A minibinder against an mRNA interferase

The target is an mRNA interferase from Actinomycetes: MPYPEQPPKRGEIYWVDWSPSRGSEQRGHRPAVVISMDSFNRIMPTVVVAAMTTKIKPAYKVTVTCPAGSPLREAGQILAFQLMTIDKTRLDDYMGVLDASQIEELNAALRMAWGLSD

The starting design is a minibinder of 66 residues: MSKYYIEVEIETDKERNIEDVKVFAVDEKGKRTLLMDFEVPKTINTIVAVPYEGVTHILTFEPDSN

Computed backbone of the complex, before any changes:
């Protein structure tokens, strides 16, 4: 079985398997949003993702708050200050994709967190 | 010129396979200011940006080799 048939794209949200061995521990699954470029994602065995949490903290300029249903069932927060490089094989279920306004918020949060403002 | 150092406090949660991390700035008088807290999975390379006083402090967390 080909796996996956299409490379992940920036702004897509996946359930990520963080367990030491794949599929052995339910506690290791969490959502994350792909932030690496589509061209990079096609070529490299890994992608870069930003962590997501349902433990909503006060909004910082370095996070993006996503209301319930946009796109996840529960409200969540993208932690633009916390990036992870993961093997593509850790990407499990596709959960949705950020809309254009959420992408703009993500870009702003990344610039703030990583010192990329002009 | 401000003088401070960065203190990183880590508490391991073996049941959730994560580390709870708190990052503080500590000034010359020993006053601790919480800058950020977050959870790090023990199995994945994680990089965290902590901006403070015009400097972005970079923390890296490498998975256990197993």
């Amino acid at each position: 079985m080909p796996y996956p048939e299409q490379p992940p794209k920036r702004g897509e949200i996946y359930w990520v398997d963080w367990s030491p061995s794949r599929g052995s521990e339910q506690r290791g699954h969490r959502p994350a949003v792909v932030i690496s470029m589509d061209s990079f994602n096609r070529i490299m065995p890994t992608v870069v993702v930003a962590a997501m949490t349902t433990k909503i903290k006060p909004a910082y300029k370095v996070t993006v708050t996503c209301p319930a249903g946009s796109p996840l069932r529960e409200a969540g927060q993208i932690l633009a200050f916390q990036l992870m490089t993961i093997d593509k094989t850790r990407l499990d279920d596709y959960m949705g994709v950020l809309d254009a306004s959420q992408i703009e918020e993500l870009n702003a949060a990344l610039r703030m967190a990583w010192g990329l403002s002009d | 010129m401000s003088k401070y150092y960065i203190e990183v406090e880590i508490e391991t949660d073996k049941e959730r396979n994560i580390e709870d991390v708190k990052v503080f700035a500590v000034d010359e008088k020993g006053k601790r200011t919480l800058l950020m807290d977050f959870e790090v999975p023990k199995t994945i390379n994680t990089i965290v940006a902590v901006p403070y006083e015009g400097v972005t402090h970079i923390l890296t967390f490498e998975p256990d080799s197993n």

The site centres on a target strand, where Phe81, Leu83 and Thr85 form backbone hydrogen bonds with binder Ala49, Ile47 and Asn45. On one side, target Trp18 and Met84 meet binder Pro41 and Ile44; on the other, target Trp114 meets binder Ile47, Ala49 and Ile58. Target Arg30 and Lys57 form salt bridges with binder Glu39 and Asp37.

All structures and effects reported here come from a model's assessment of the interface, not from measurement. Each variant mutates the binder and is compared with the current lead, initially the starting design.

The first variant combines Arg16 to Val, Asp37 to Pro and Ala49 to Leu, and its predicted affinity is far lower. No reliable binding pose emerges, so the cause is uncertain. Valine removes a positive charge near target Arg30, but proline cannot keep the salt bridge to target Lys57 and may distort the binder strand. Leucine adds bulk beside target Trp114.

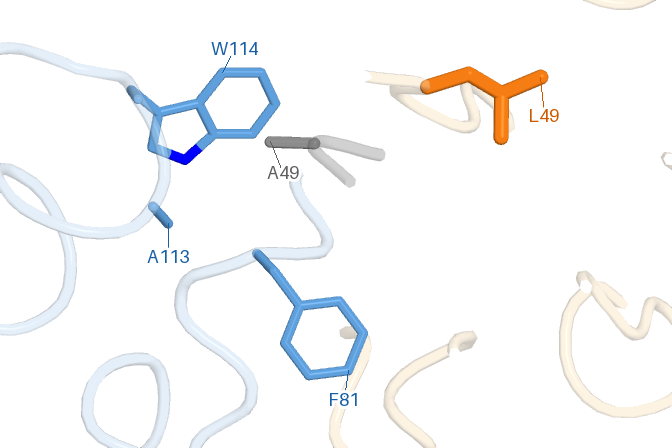
Ala49 to Leu overlaid on the earlier pose, with the old side chain gray, the new one orange, and target Phe81, Ala113 and Trp114 blue. The close-ups each come from a single predicted structure, whose polar contacts are dashed; the discussion ignores those that don't recur across predictions.

With Asn45 to Glu, Thr46 to Ile and Ala49 to Glu, the design ranks far worse. All three positions follow the target strand, where Thr46 rests against target Gln82 and Met84. The model cannot place this variant confidently; one possible cost is a carboxylate beside the ring of target Trp114.

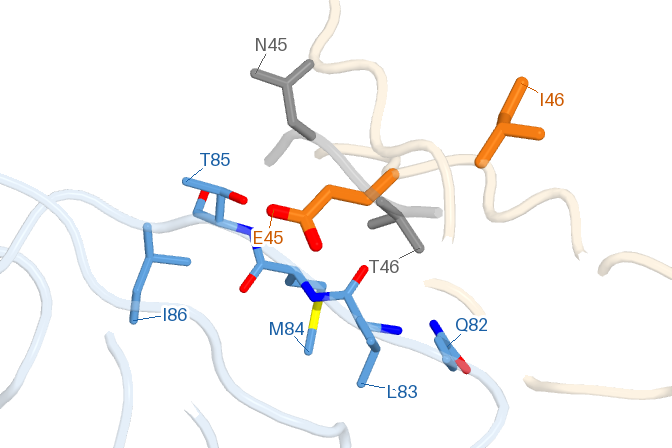
Asn45 to Glu and Thr46 to Ile overlaid on the earlier pose, along target Gln82 through Ile86.

Pairing Glu39 to Trp with Pro41 to Leu sharply decreases predicted affinity. Tryptophan gives up the salt bridge to target Arg30, while leucine replaces a compact ring seated against target Trp18 and Met84. Either could explain why no dependable complex is found.

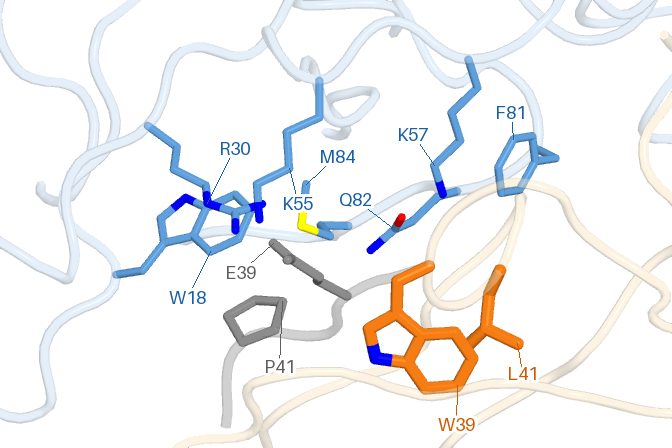
Glu39 to Trp and Pro41 to Leu overlaid on the earlier pose, near target Trp18, Arg30, Gln82 and Met84.

A variant carrying Met36 to Ser and Thr43 to Lys is expected to be a much weaker binder. Its placement is uncertain, but serine is probably too short to cover target Phe81 as methionine does. Lysine removes a threonine that hydrogen-bonds to the backbone of target Trp18.

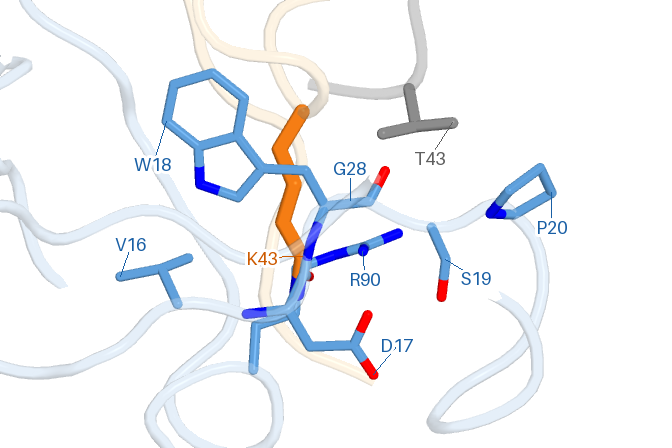
Thr43 to Lys overlaid on the earlier pose, near target Trp18, Ser19, Pro20 and Arg90.

Phe38 to His, Asn45 to Thr and Ala49 to Leu together make binding much less likely, by the model. Histidine is a smaller, more polar partner for target Phe81 and Gln82, and leucine may again crowd target Trp114. Without a trustworthy pose, both explanations are tentative.

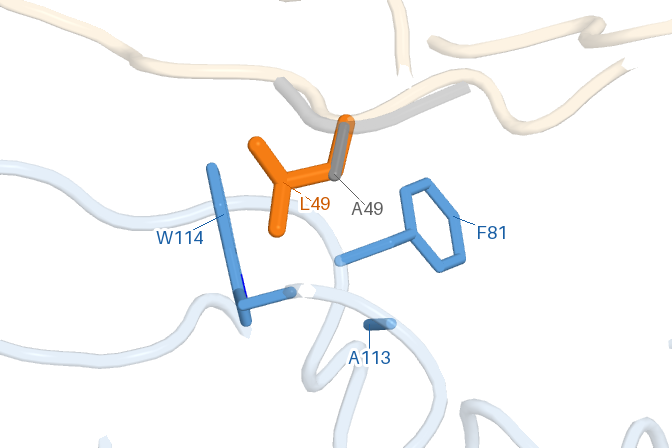
Ala49 to Leu overlaid on the earlier pose, beside target Phe81, Ala113 and Trp114.

Val40 to Phe with Val48 to Glu ranks far worse. Val40 only grazes target Gln82, whereas Val48 lies against both Phe81 and Gln82 of the target. Burying a charge there could be costly, although the model settles on no clear arrangement.

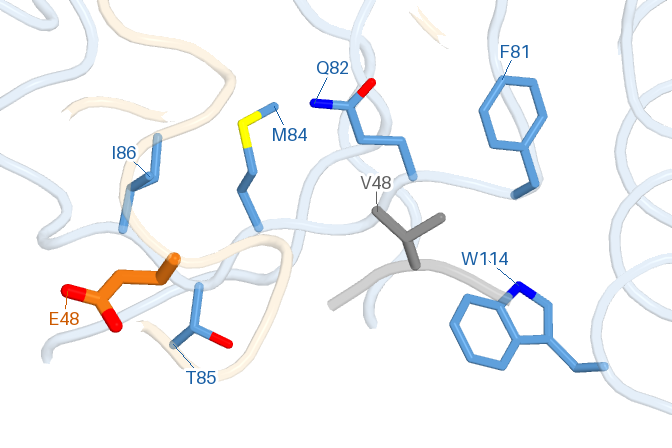
Val48 to Glu overlaid on the earlier pose, with target Phe81, Gln82, Met84 and Trp114.

For Met36 to Trp with Ile47 to Trp, predicted affinity is far lower. The original side chains touch target Phe81 and Trp114, respectively. The new pose is unresolved, perhaps because an indole is too bulky at one or both positions.

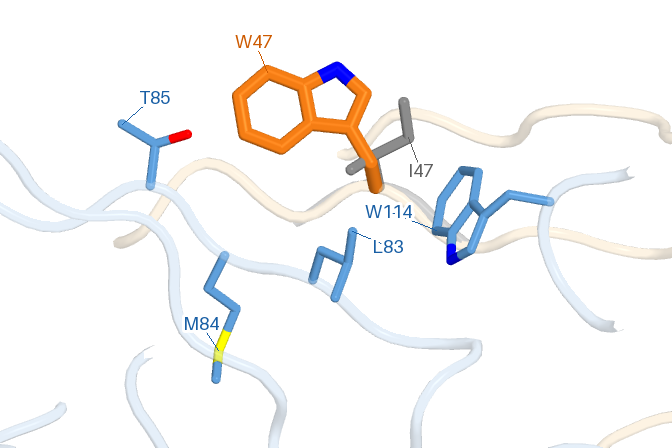
Ile47 to Trp, with target Leu83, Met84, Thr85 and Trp114.

With Glu19 to Tyr and Ile44 to Val, predicted affinity increases. Position 19 has no persistent target contact before or after, and valine keeps isoleucine's contacts with target Trp18, Met84, Ile86 and Arg90. The smaller branched side chain appears sufficient, but the contacts do not explain the gain. This variant becomes the current lead, and both mutations carry forward.

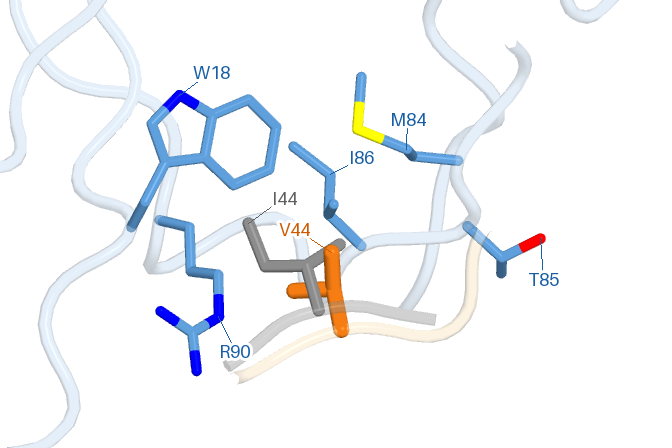
Ile44 to Val among target Trp18, Met84, Ile86 and Arg90.

Adding Glu39 to Leu, Ile47 to Trp and Ala49 to Tyr greatly decreases predicted affinity. Leucine cannot pair with the charge of target Arg30, and two large rings would have to fit near target Trp114. No credible pose is available to separate these effects.

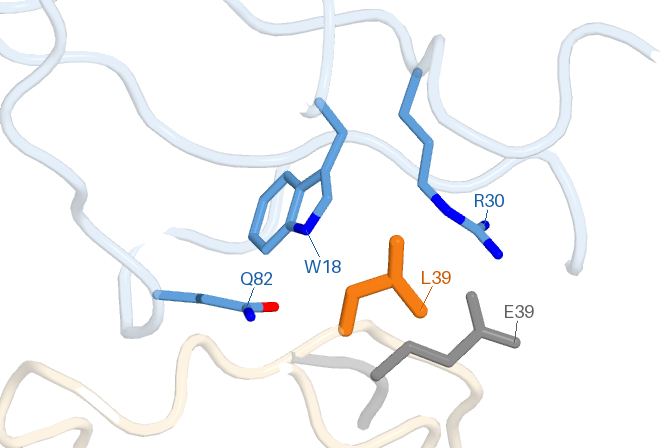
Glu39 to Leu, with target Trp18, Arg30 and Gln82.

Pro41 to Asp with Thr46 to Val is expected to give a weaker binder. Valine preserves threonine's contacts with target Gln82 and Met84. Aspartate still touches target Trp18 but loses Met84, and the backbone bond from binder Asn45 to target Thr85 disappears. A charged side chain seems a poor match for this nonpolar patch.

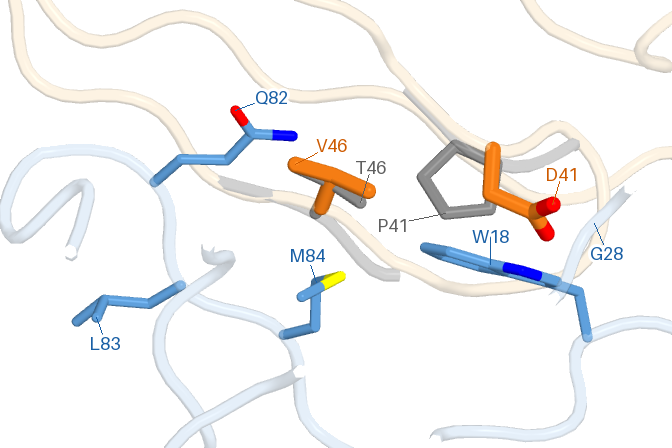
Thr46 to Val and Pro41 to Asp, near target Trp18, Gln82 and Met84.

The combination of Pro41 to Val and Thr43 to Met ranks far worse. Position 41 again loses target Met84, suggesting that proline's shape matters as well as its nonpolar character. Methionine keeps contact with target Pro20 but gives up both the packing and the hydrogen bond to target Trp18. Binder Val44 also parts from target Arg90.

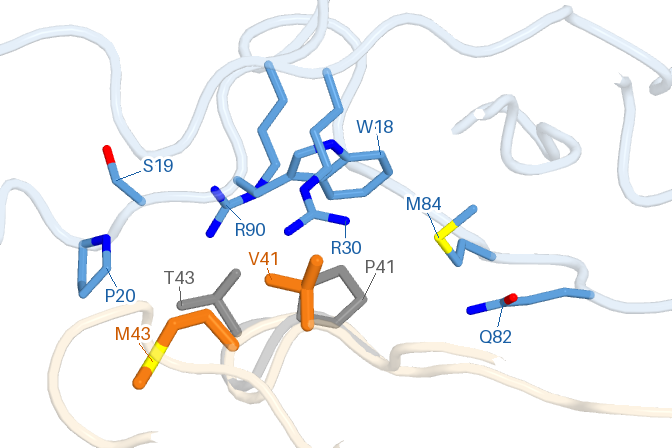
Thr43 to Met and Pro41 to Val, near target Trp18, Pro20, Met84 and Arg90.

After Glu39 to Gln and Val44 to Met, predicted affinity is lower. Glutamine retains the backbone hydrogen bond to target Gln82, but the salt bridge to target Arg30 becomes a hydrogen bond without charge pairing. Methionine keeps target Trp18 and Ile86 and reaches Val16, while losing Met84 and Arg90. Either change could be responsible.

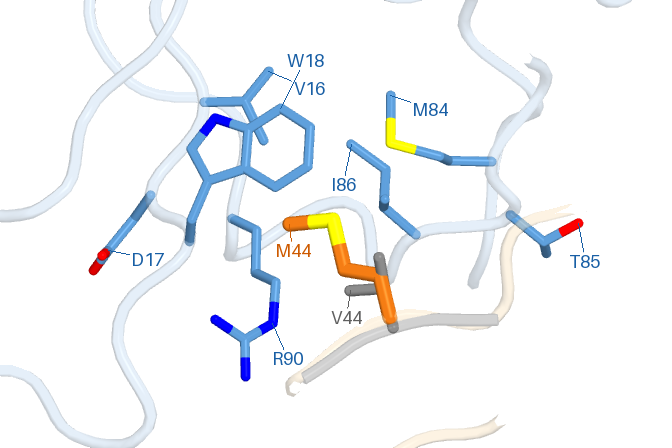
Val44 to Met among target Val16, Trp18, Met84, Ile86 and Arg90.

A variant with Val44 to Asn and Ile47 to Leu is less likely to bind, by the model. Asparagine gains a hydrogen bond to the backbone of target Thr85 as binder Asn45 loses its own, and it leaves target Met84, Ile86 and Arg90. Leucine keeps the backbone bond to target Leu83 and the contact with Trp114, but no longer packs against Leu83. The new polar contact apparently does not repay these losses.

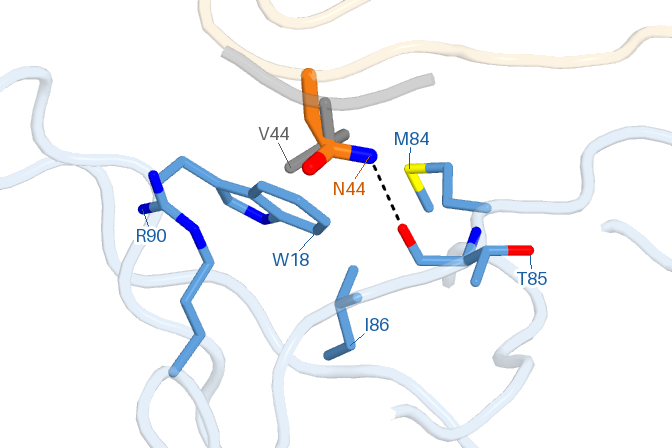
Val44 to Asn, with target Trp18, Met84, Thr85, Ile86 and Arg90.

Asn17 to His with Met36 to Tyr is expected to give a stronger binder. Histidine touches target Pro20, as asparagine does. Tyrosine keeps target Phe81 and adds Val62, so its flat ring may cover this hydrophobic surface more fully. Elsewhere, binder Pro51 and Thr56 gain target Ala113 and Trp114, respectively, while binder Val48 loses target Phe81. Neither mutation can be credited alone, and both pass into the current lead.

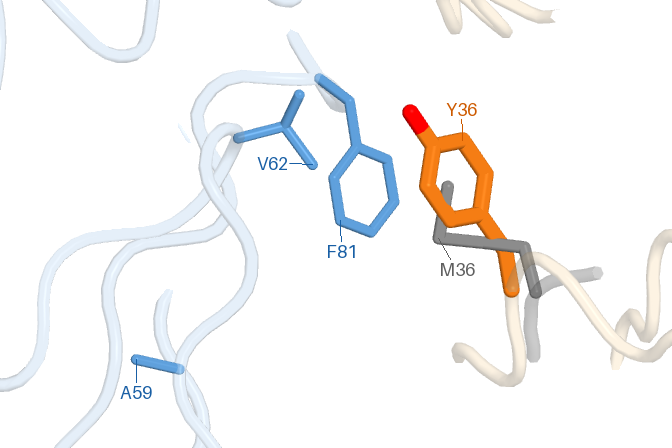
Met36 to Tyr beside target Ala59, Val62 and Phe81.

With Asp37 to Tyr and Pro51 to Ile, predicted affinity decreases. Tyrosine lies against target Lys57 but cannot keep the salt bridge. Isoleucine touches target Met112 as well as Ala113, yet binder Ala49 loses target Ala113 and binder Thr56 loses target Trp114. The larger side chain may hold its neighbours away from the target helix.

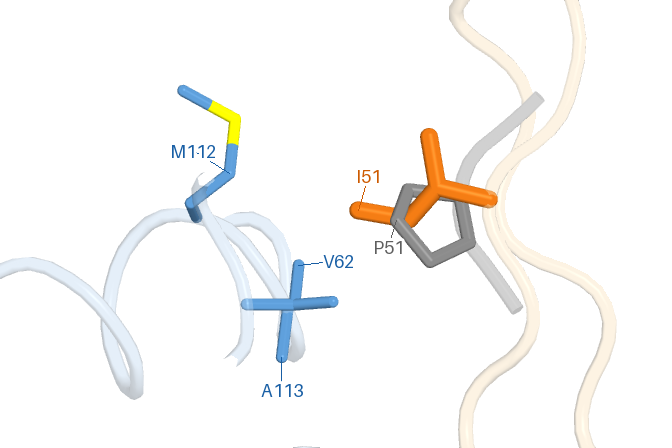
Pro51 to Ile, with target Val62, Met112 and Ala113.

For Ile18 to Ser, Val40 to Met and Ile47 to Tyr together, predicted affinity is higher. Serine drops a marginal contact with target Arg30, and methionine, like valine, only brushes target Gln82. Tyrosine keeps the backbone bond to target Leu83 but loses isoleucine's packing against Leu83 and Trp114. These local changes do not explain the gain, which may be indirect: binder Tyr36 now reaches target Ala59, and binder Arg16 no longer sits near the like charge of target Arg30. All three mutations are retained.

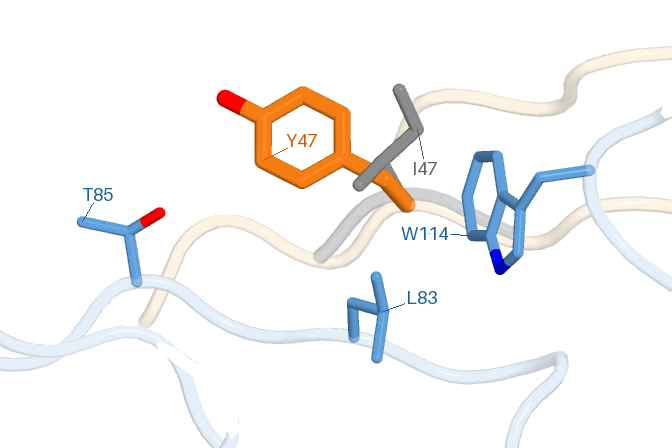
Ile47 to Tyr, with target Leu83, Thr85 and Trp114.

This last variant is the best overall, ranking far better than the start and having a confidently predicted interface. It carries Asn17 to His, Ile18 to Ser, Glu19 to Tyr, Met36 to Tyr, Val40 to Met, Ile44 to Val and Ile47 to Tyr.

Its sequence is: MSKYYIEVEIETDKERHSYDVKVFAVDEKGKRTLLYDFEMPKTVNTYVAVPYEGVTHILTFEPDSN

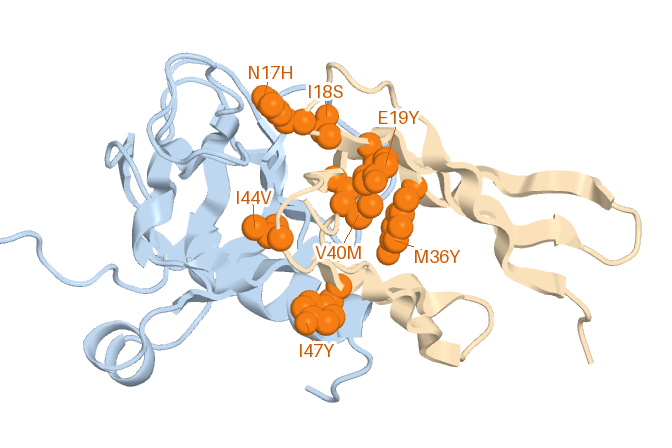
The final complex, with the target pale blue, the binder pale orange and the side chains that differ from the start as orange spheres.

The predictions favor a binder that pairs its backbone with target Leu83 and Phe81 through positions 47 and 49 and packs closely on both sides. Because every mutation is tested alongside others, the side-chain preferences are inferences. Around target Trp18 and Met84, they point to proline at binder position 41, a hydrogen-bonding threonine at 43 and a compact, branched hydrophobic residue at 44. Around target Phe81 and Gln82, they point to the rings of binder Tyr36 and Phe38, supported by Thr46 and Val48. Acidic residues at binder positions 39 and 37 suit target Arg30 and Lys57, although only Glu39 keeps its salt bridge in the final model. Target Ala113 and Trp114 are covered by the binder's small Ala49 together with Pro51, Thr56 and Ile58, while position 47 accepts isoleucine or tyrosine.

The predictions disfavor variants that remove either acid, replace Pro41 or Thr43, put a long or polar side chain at 44, charge 48, or enlarge 49. Tryptophan at 36 or 47 appears only in variants that rank far worse, even though both positions accommodate tyrosine.